# Mutating a nanobody against the bacterial transcription elongation factor GreAB

Target, GreAB: MSTMTSNRTIYITKADMTRLRSLIESMKSSREDLKTLRAELDQAQVVTAEELPEDVISMNSKASLRDLETDELMVYTLVFPAKANIDEGMISVLAPIGTAMLGRKVGDEFAWQIPAGTVRLKVENVLYQPEAAGHFNL

Starting nanobody (VHH): QVQLVETGGGLVQAGGSLRLSCATSVFTVSKFIMGWYRQAPGKERELVASILRSGGTYYADSVKGRFTISRDNAKNTISLEMNSLKPDDTAVYYCNIGGGFRDGLDNWGQGTQVTVSS

Backbone model:
């Protein structure tokens, strides 16, 4: 599964960068599906939690996304894999949608290819961002 | 923790038909892109068919025209109608969330065996 993204630079906190790099390093080096996430992190602008804009999806953020094909609104929380839980809307950052969500801000549109066509989503709101709420121990 | 239960497999002669079904109690199938996959001995698991949240469908070239994926929202199930079966269709069939919504390489059910005799 590949993620189709605009050429972009995302903001990510130092804490999230450290944890995401550690996560990827703990995985088998042959996992091709992590290539997009590695590339995103390599290009990311590292900021402090205080510098992170409040409308950006960081790790453990809850966001509402609009499916641009069906006009359906979906609510997902972006999580590390150990907390992934489909029925609670907790989406692993290692899933293609999770990788695509990381670092997006309100108003951003993004897409990825699947055999059945293209999935297109728009970030409508960030409902919870740990950094904005002062929650740094997640 | 995906609890997807595949049923409907069995032994069938070439040219025959089977209908597979997949159910879960832990999530709503219409909220996700769902897929049927198969794995023959010694081969990698491959996507056979998928159904989008919109209802659009995809089929692998090897099954196009012979297989039909469908979704029943009231029963929270997806199905795979398989017609004109060939010995090459012999495999264990699995359903799962697809379309990039899962880092789901390791969350497969037991599947259901389909065996097509020549």
């Amino acid at each position: 599964m590949s993620t189709m993204t605009s050429n972009r630079t995302i903001y990510i906190t130092k804490a999230d960068m450290t944890r995401l790099r550690s996560l990827i390093e703990s995985m088998k080096s042959s996992r091709e599906d992590l290539k997009t996430l590695r590339a995103e992190l390599d290009q990311a602008q590292v900021v402090t939690a205080e510098e992170l804009p409040e409308d950006v999806i960081s790790m453990n953020s809850k966001a509402s996304l609009r499916d641009l094909e069906t006009d359906e609104l979906m609510v997902y929380t972006l999580v590390f894999p150990a907390k992934a839980n489909i029925d609670e809307g907790m989406i692993s950052v290692l899933a293609p949608i999770g990788t695509a969500m990381l670092g997006r801000k309100v108003g951003d549109e993004f897409a990825w290819q699947i055999p059945a066509g293209t999935v297109r989503l728009k970030v409508e709101n960030v409902l919870y961002q740990p950094e904005a709420a002062g929650h740094f121990n997640l | 923790q995906v609890q997807l239960v595949e049923t409907g497999g069995g032994l069938v002669q070439a040219g025959g038909s089977l209908r597979l079904s997949c159910a879960t109690s832990v999530f709503t199938v219409s909220k996700f892109i769902m897929g049927w996959y198969r794995q023959a001995p010694g081969k990698e698991r491959e996507l056979v068919a998928s159904i989008l949240r919109s209802g659009g469908t995809y089929y692998a070239d090897s099954v196009k025209g012979r297989f039909t994926i469908s979704r029943d929202n009231a029963k929270n199930t997806i199905s795979l109608e398989m017609n004109s079966l060939k010995p090459d269709d012999t495999a264990v069939y699995y359903c799962n969330i697809g379309g990039g919504f899962r880092d789901g390489l390791d969350n497969w059910g037991q599947g259901t065996q389909v065996t097509v005799s020549s």

All structures here are computed models, and the binding outcomes are predicted from them, not measured. Numbering is sequential along each chain and follows no antibody scheme.

At the start, the binder's CDR3 lies against a largely hydrophobic target surface that includes Y76, L94, I97 and W112, with R31 to one side. CDR2 meets the target's P115–A116 loop and the strand residues D67, E72 and M74. CDR1 rests against target I86, in a helix.

## Trial 1: Y58F+G100L

Binder Y58, in CDR2, lies against target P115 and A116, while G100, in CDR3, forms a backbone-to-backbone hydrogen bond with target I97. Engineered into the starting design, Y58F+G100L is predicted to tighten binding, and this variant becomes the running best.

F58 keeps the same partners. L100 retains the hydrogen bond and adds contacts with target P96, I97, W112, I114 and V119. Nearby, binder D103 gains a backbone hydrogen bond to target R31 and contact with S92, while binder G99 and F101 let go of target W112, and R102 of target I86. Leucine covering a hydrophobic patch is a plausible source of the gain, although this trial does not separate the mutations.

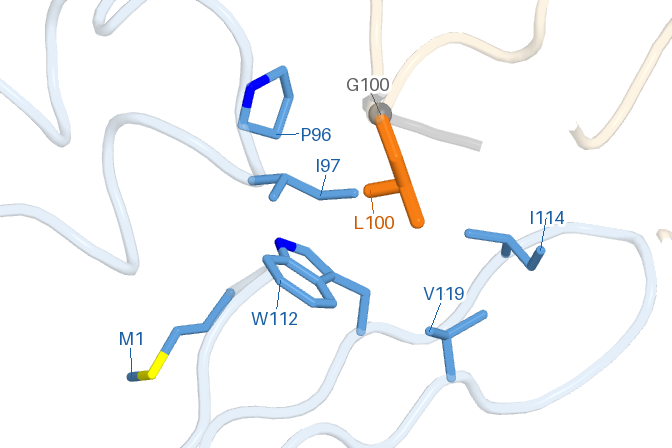
G100L with target P96, I97, W112, I114 and V119, showing the old residue in gray, the new in orange and the target's in blue. Each close-up shows one of several predicted models, with close polar atoms joined by dashes; the description keeps to bonds found in a majority of the models.

## Trial 2: F58I

The ring of binder F58 rests on target P115 and A116. The F58I variant's predicted binding falls far short of the running best.

The model cannot place this variant reliably, so its contacts are unknown. Aromatic rings stack well against proline, and branched isoleucine may be a poor substitute for that flat face.

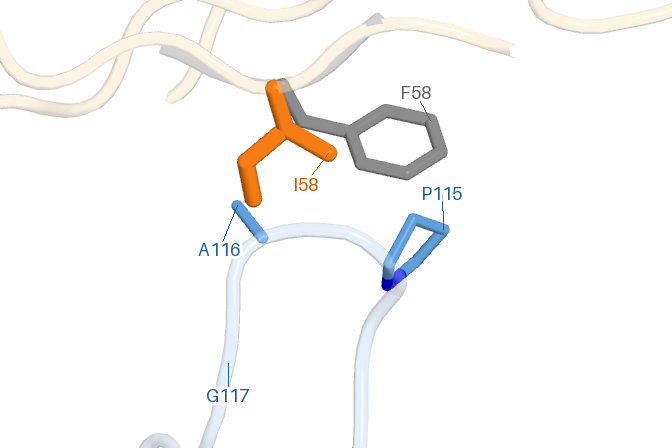
F58I laid onto the earlier design's pose, beside target P115, A116 and G117.

## Trial 3: R53W

Binder R53, in CDR2, forms a salt bridge with target E72 and touches M74. The predicted effect of R53W is that binding gets neither appreciably stronger nor weaker, so R53 stays.

W53 hydrogen-bonds to target D67 and lies against D67, E72, M74 and V119. Binder S54 picks up target T70, while L100 loses target P96. Broader packing may offset the missing salt bridge.

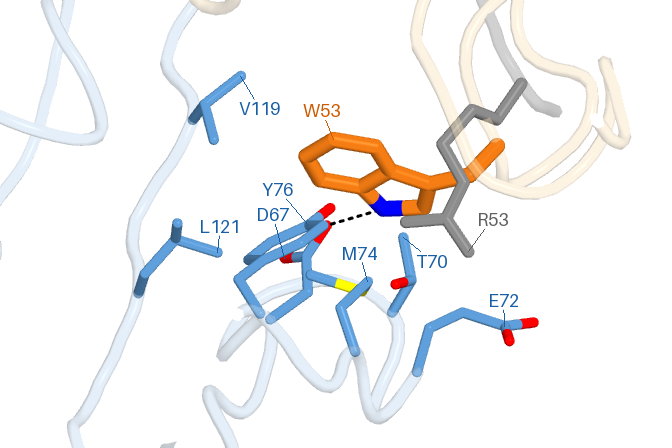
R53W among target D67, T70, E72, M74 and V119.

## Trial 4: G99K

Binder G99, in CDR3, only grazes target P96. G99K makes for a better predicted binder and joins Y58F+G100L in the running best.

K99 merely brushes target M1 and P96, so contacts do not explain the gain. Replacing a flexible glycine might steady the loop.

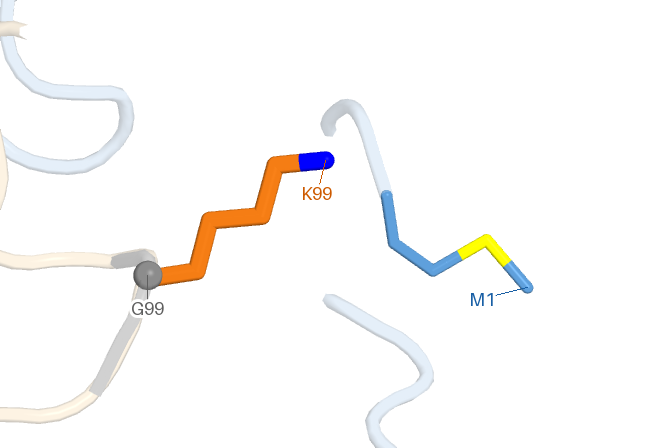
G99K beside target M1.

## Trial 5: F58N

Binder F58 still covers target P115 and A116. F58N weakens modelled binding and is not kept.

N58 touches both residues and adds a hydrogen bond to the P115 backbone. That bond apparently cannot replace a broad nonpolar face. With isoleucine also disfavored, this loop seems to prefer an aromatic partner.

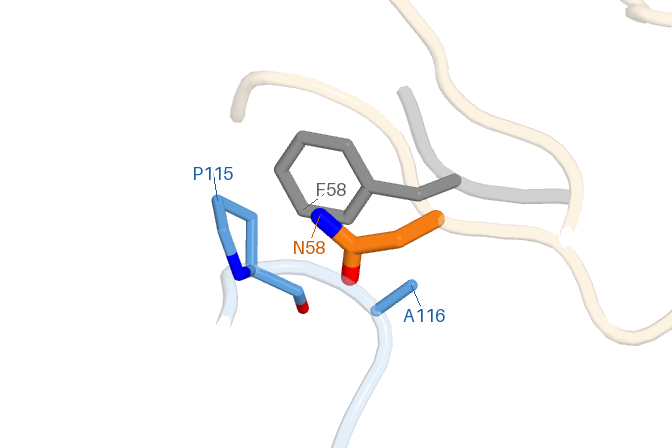
F58N against target P115 and A116.

## Trial 6: F101P

Binder F101, in CDR3, sits against target Y76 and I97. For the F101P variant, predicted affinity falls sharply relative to the running best.

No dependable binding geometry emerges. Proline removes the aromatic ring and restricts the backbone next to the hydrogen bond made by binder L100, and either change could be costly.

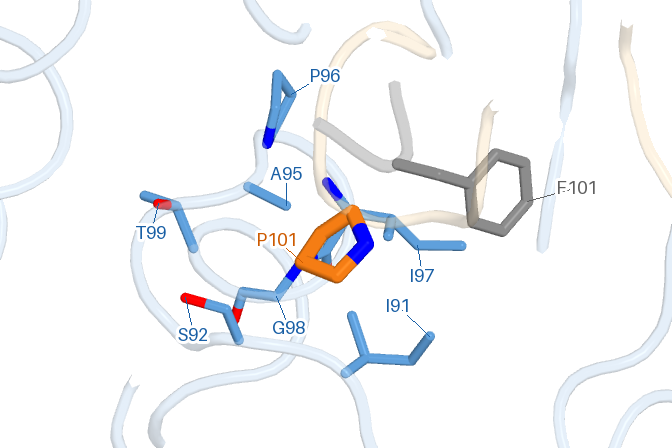
F101P laid onto the earlier design's pose, near target I91, S92, A95, P96 and I97.

## Trial 7: V26I+R53H

Binder V26, in CDR1, just reaches target D87. In the running best, R53 forms salt bridges with both target D67 and E72 and touches M74. Introduced together, V26I+R53H is expected to loosen binding greatly, and neither mutation is kept.

I26 makes fuller contact with D87. H53 hydrogen-bonds to D67 but loses the salt bridges and M74. The shorter, mostly neutral histidine may be responsible, though the extra hydrophobic bulk beside D87 could also contribute.

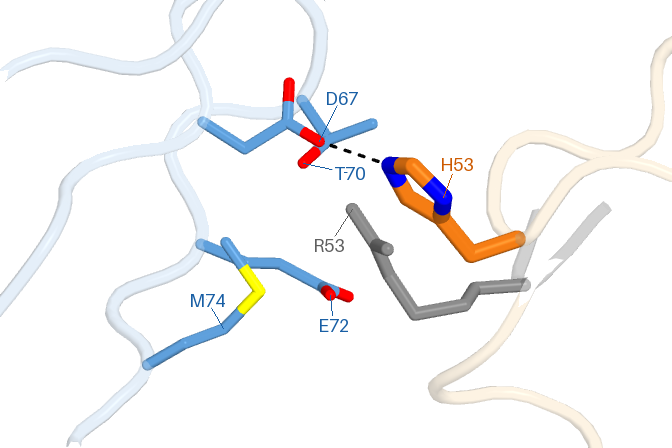
R53H with target D67, T70, E72 and M74.

## Trial 8: R102Y

Binder R102, in CDR3, skims target L94, A95 and P96. The R102Y variant's computed binding underperforms the running best by a wide margin.

Y102 settles against target I86, and binder D103 loses its packing against target S92. A shifted loop or the missing charge may matter, but these small contact changes hardly explain so large a drop.

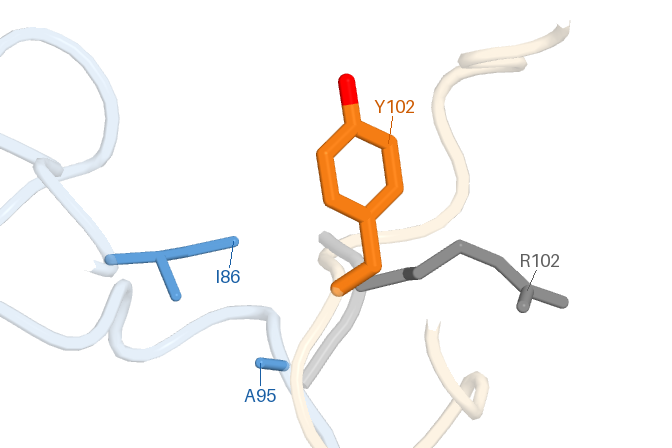
R102Y near target I86 and A95.

## Trial 9: R53G

Binder R53 pairs with the acidic target residues D67 and E72 and leans on M74. The expected effect of R53G is that binding gets weaker, so arginine remains.

G53 makes no lasting contact with the target. Arginine and tryptophan both reach E72 and M74, whereas glycine and histidine do not, which suggests that reach matters here.

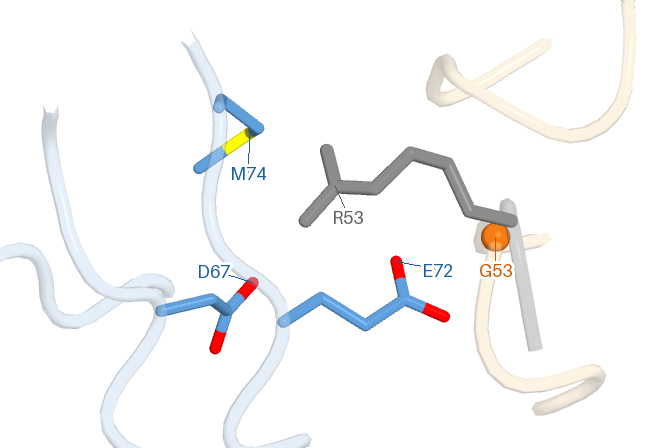
R53G with target D67, E72 and M74.

## Trial 10: L100G+L105D

Binder L100 touches target W112 and V119 and keeps its backbone bond to I97. L105, also in CDR3, contacts target M27 and P81. In the prediction, L100G+L105D makes for a much worse binder than the running best.

The complex is too uncertain to assign contacts. Both mutations remove a leucine from nonpolar partners, and one puts a charge in its place. Lost hydrophobic packing is the likely cost, but neither position can be singled out.

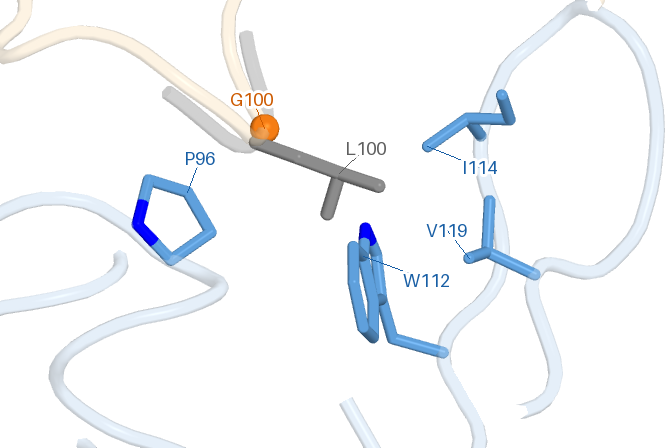
L100G with target P96, W112, I114 and V119.

## Trial 11: L100S+F101L

Between them, binder L100 and F101 engage target Y76, I97, W112 and V119. L100S+F101L greatly weakens predicted binding and is set aside.

The model finds no trustworthy placement. Serine is small and polar, and leucine lacks phenylalanine's ring, so together they probably cover this hydrophobic surface less well.

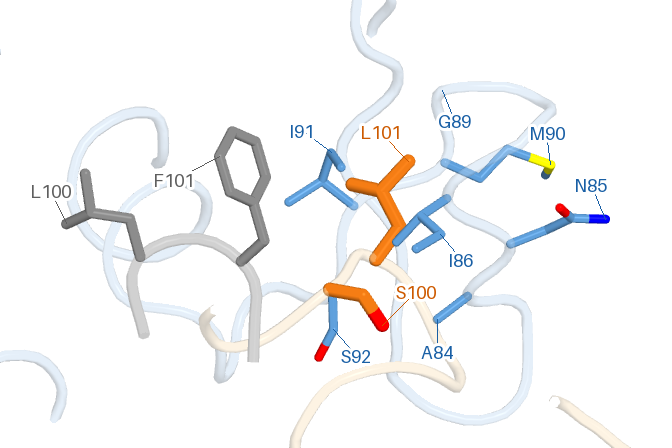
L100S+F101L laid onto the earlier design's pose, with target residues including I86, M90, I91 and S92.

## Trial 12: R102I+G104W

In CDR3, binder R102 lightly touches target L94, A95 and P96, and G104 grazes target R31. For the R102I+G104W variant, computed affinity drops far below that of the running best.

I102 only brushes A95 and P96, W104 gains no real hold on R31, and binder D103 loses its backbone hydrogen bond to R31. Either mutation might distort the loop around D103, whose contacts also suffer with R102Y.

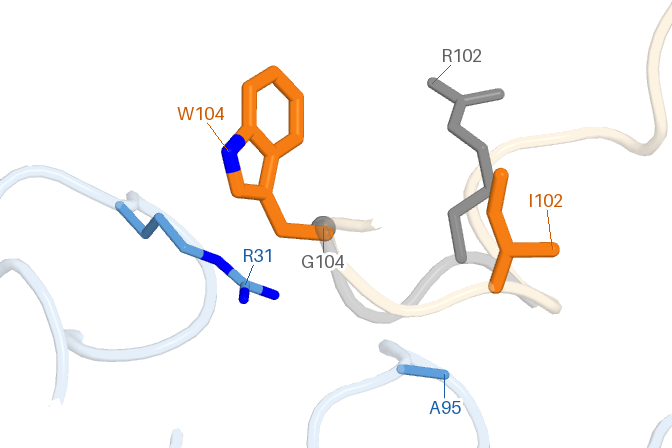
R102I+G104W beside target R31 and A95.

## Trial 13: I33F+F101I

Binder I33, in CDR1, makes marginal contact with target I114 and V119, while F101 meets target Y76 and I97. Built into the running best, I33F+F101I is predicted to loosen binding severely, and both are dropped.

The variant's position on the target is unresolved. Losing the ring at 101 fits the other substitutions there, but crowding from the larger F33 is also possible.

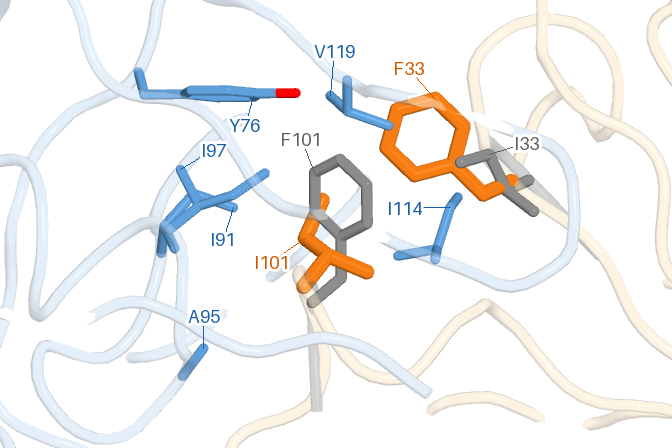
I33F+F101I with target Y76, I97, I114 and V119.

## Trial 14: L100V

The side chain of binder L100 spans target W112 and V119. The L100V variant's modelled binding underperforms the running best.

V100 keeps W112 and the backbone bond to target I97 but no longer reaches V119. This single mutation supports the inference that leucine's length is useful on this patch.

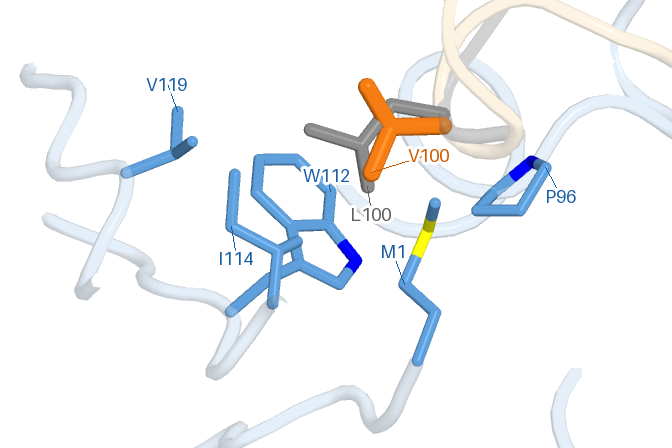
L100V with target P96, W112, I114 and V119.

## Trial 15: I33L

Binder I33 sits at the fringe of target I114 and V119. I33L weakens predicted binding by a large margin and is not kept.

L33 still grazes I114 but loses V119, too small a change to explain the result. Isoleucine's branching may help support the binder's own loops.

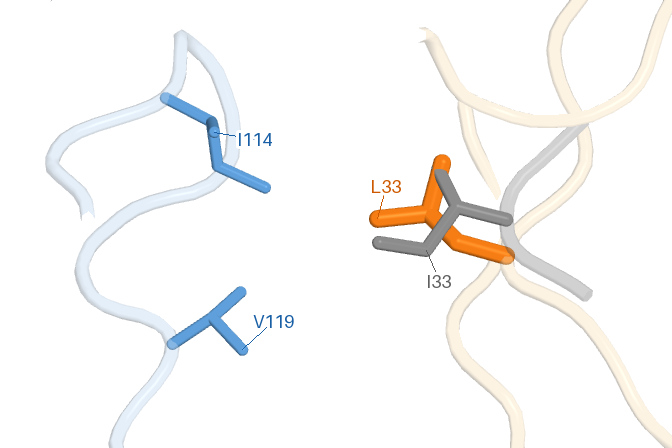
I33L beside target I114 and V119.

## Final design: Y58F+G99K+G100L

The best design overall carries the mutations from trials 1 and 4. It is predicted to bind far better than the starting nanobody, with moderate confidence in the modelled interface.

Final nanobody: QVQLVETGGGLVQAGGSLRLSCATSVFTVSKFIMGWYRQAPGKERELVASILRSGGTFYADSVKGRFTISRDNAKNTISLEMNSLKPDDTAVYYCNIGKLFRDGLDNWGQGTQVTVSS

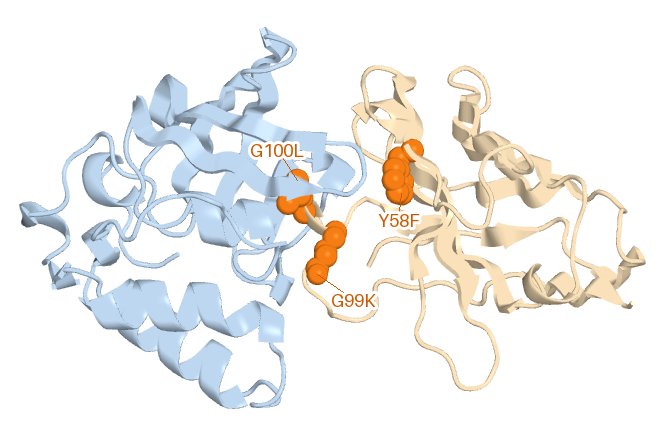
The whole final complex, with the target in pale blue, the binder in pale orange and the side chains changed by Y58F+G99K+G100L as orange spheres.

## What this target wants from a binder

The predictions favor a hydrophobic CDR3 center: leucine at 100, reaching target W112 and V119 while its backbone bonds to I97, and phenylalanine at 101 against target Y76 and I97. Lysine is preferred to glycine at binder position 99, for reasons the contacts leave open.

In CDR2, they favor an aromatic ring at 58 over target P115 and A116, and a long side chain at 53 across target D67, E72 and M74, where arginine and tryptophan fare about equally. Binder D103 against target R31, S92 and L94, binder L105 against target M27 and P81, and hydrophobic binder residues around target I86 also support the interface, though none is tested alone.

The models disfavor shortening binder residues 53 or 100 and removing the aromatic rings at 58 or 101. They also favor keeping binder I33 and R102, where the replacements tried carry large predicted costs even though both residues touch the target only lightly.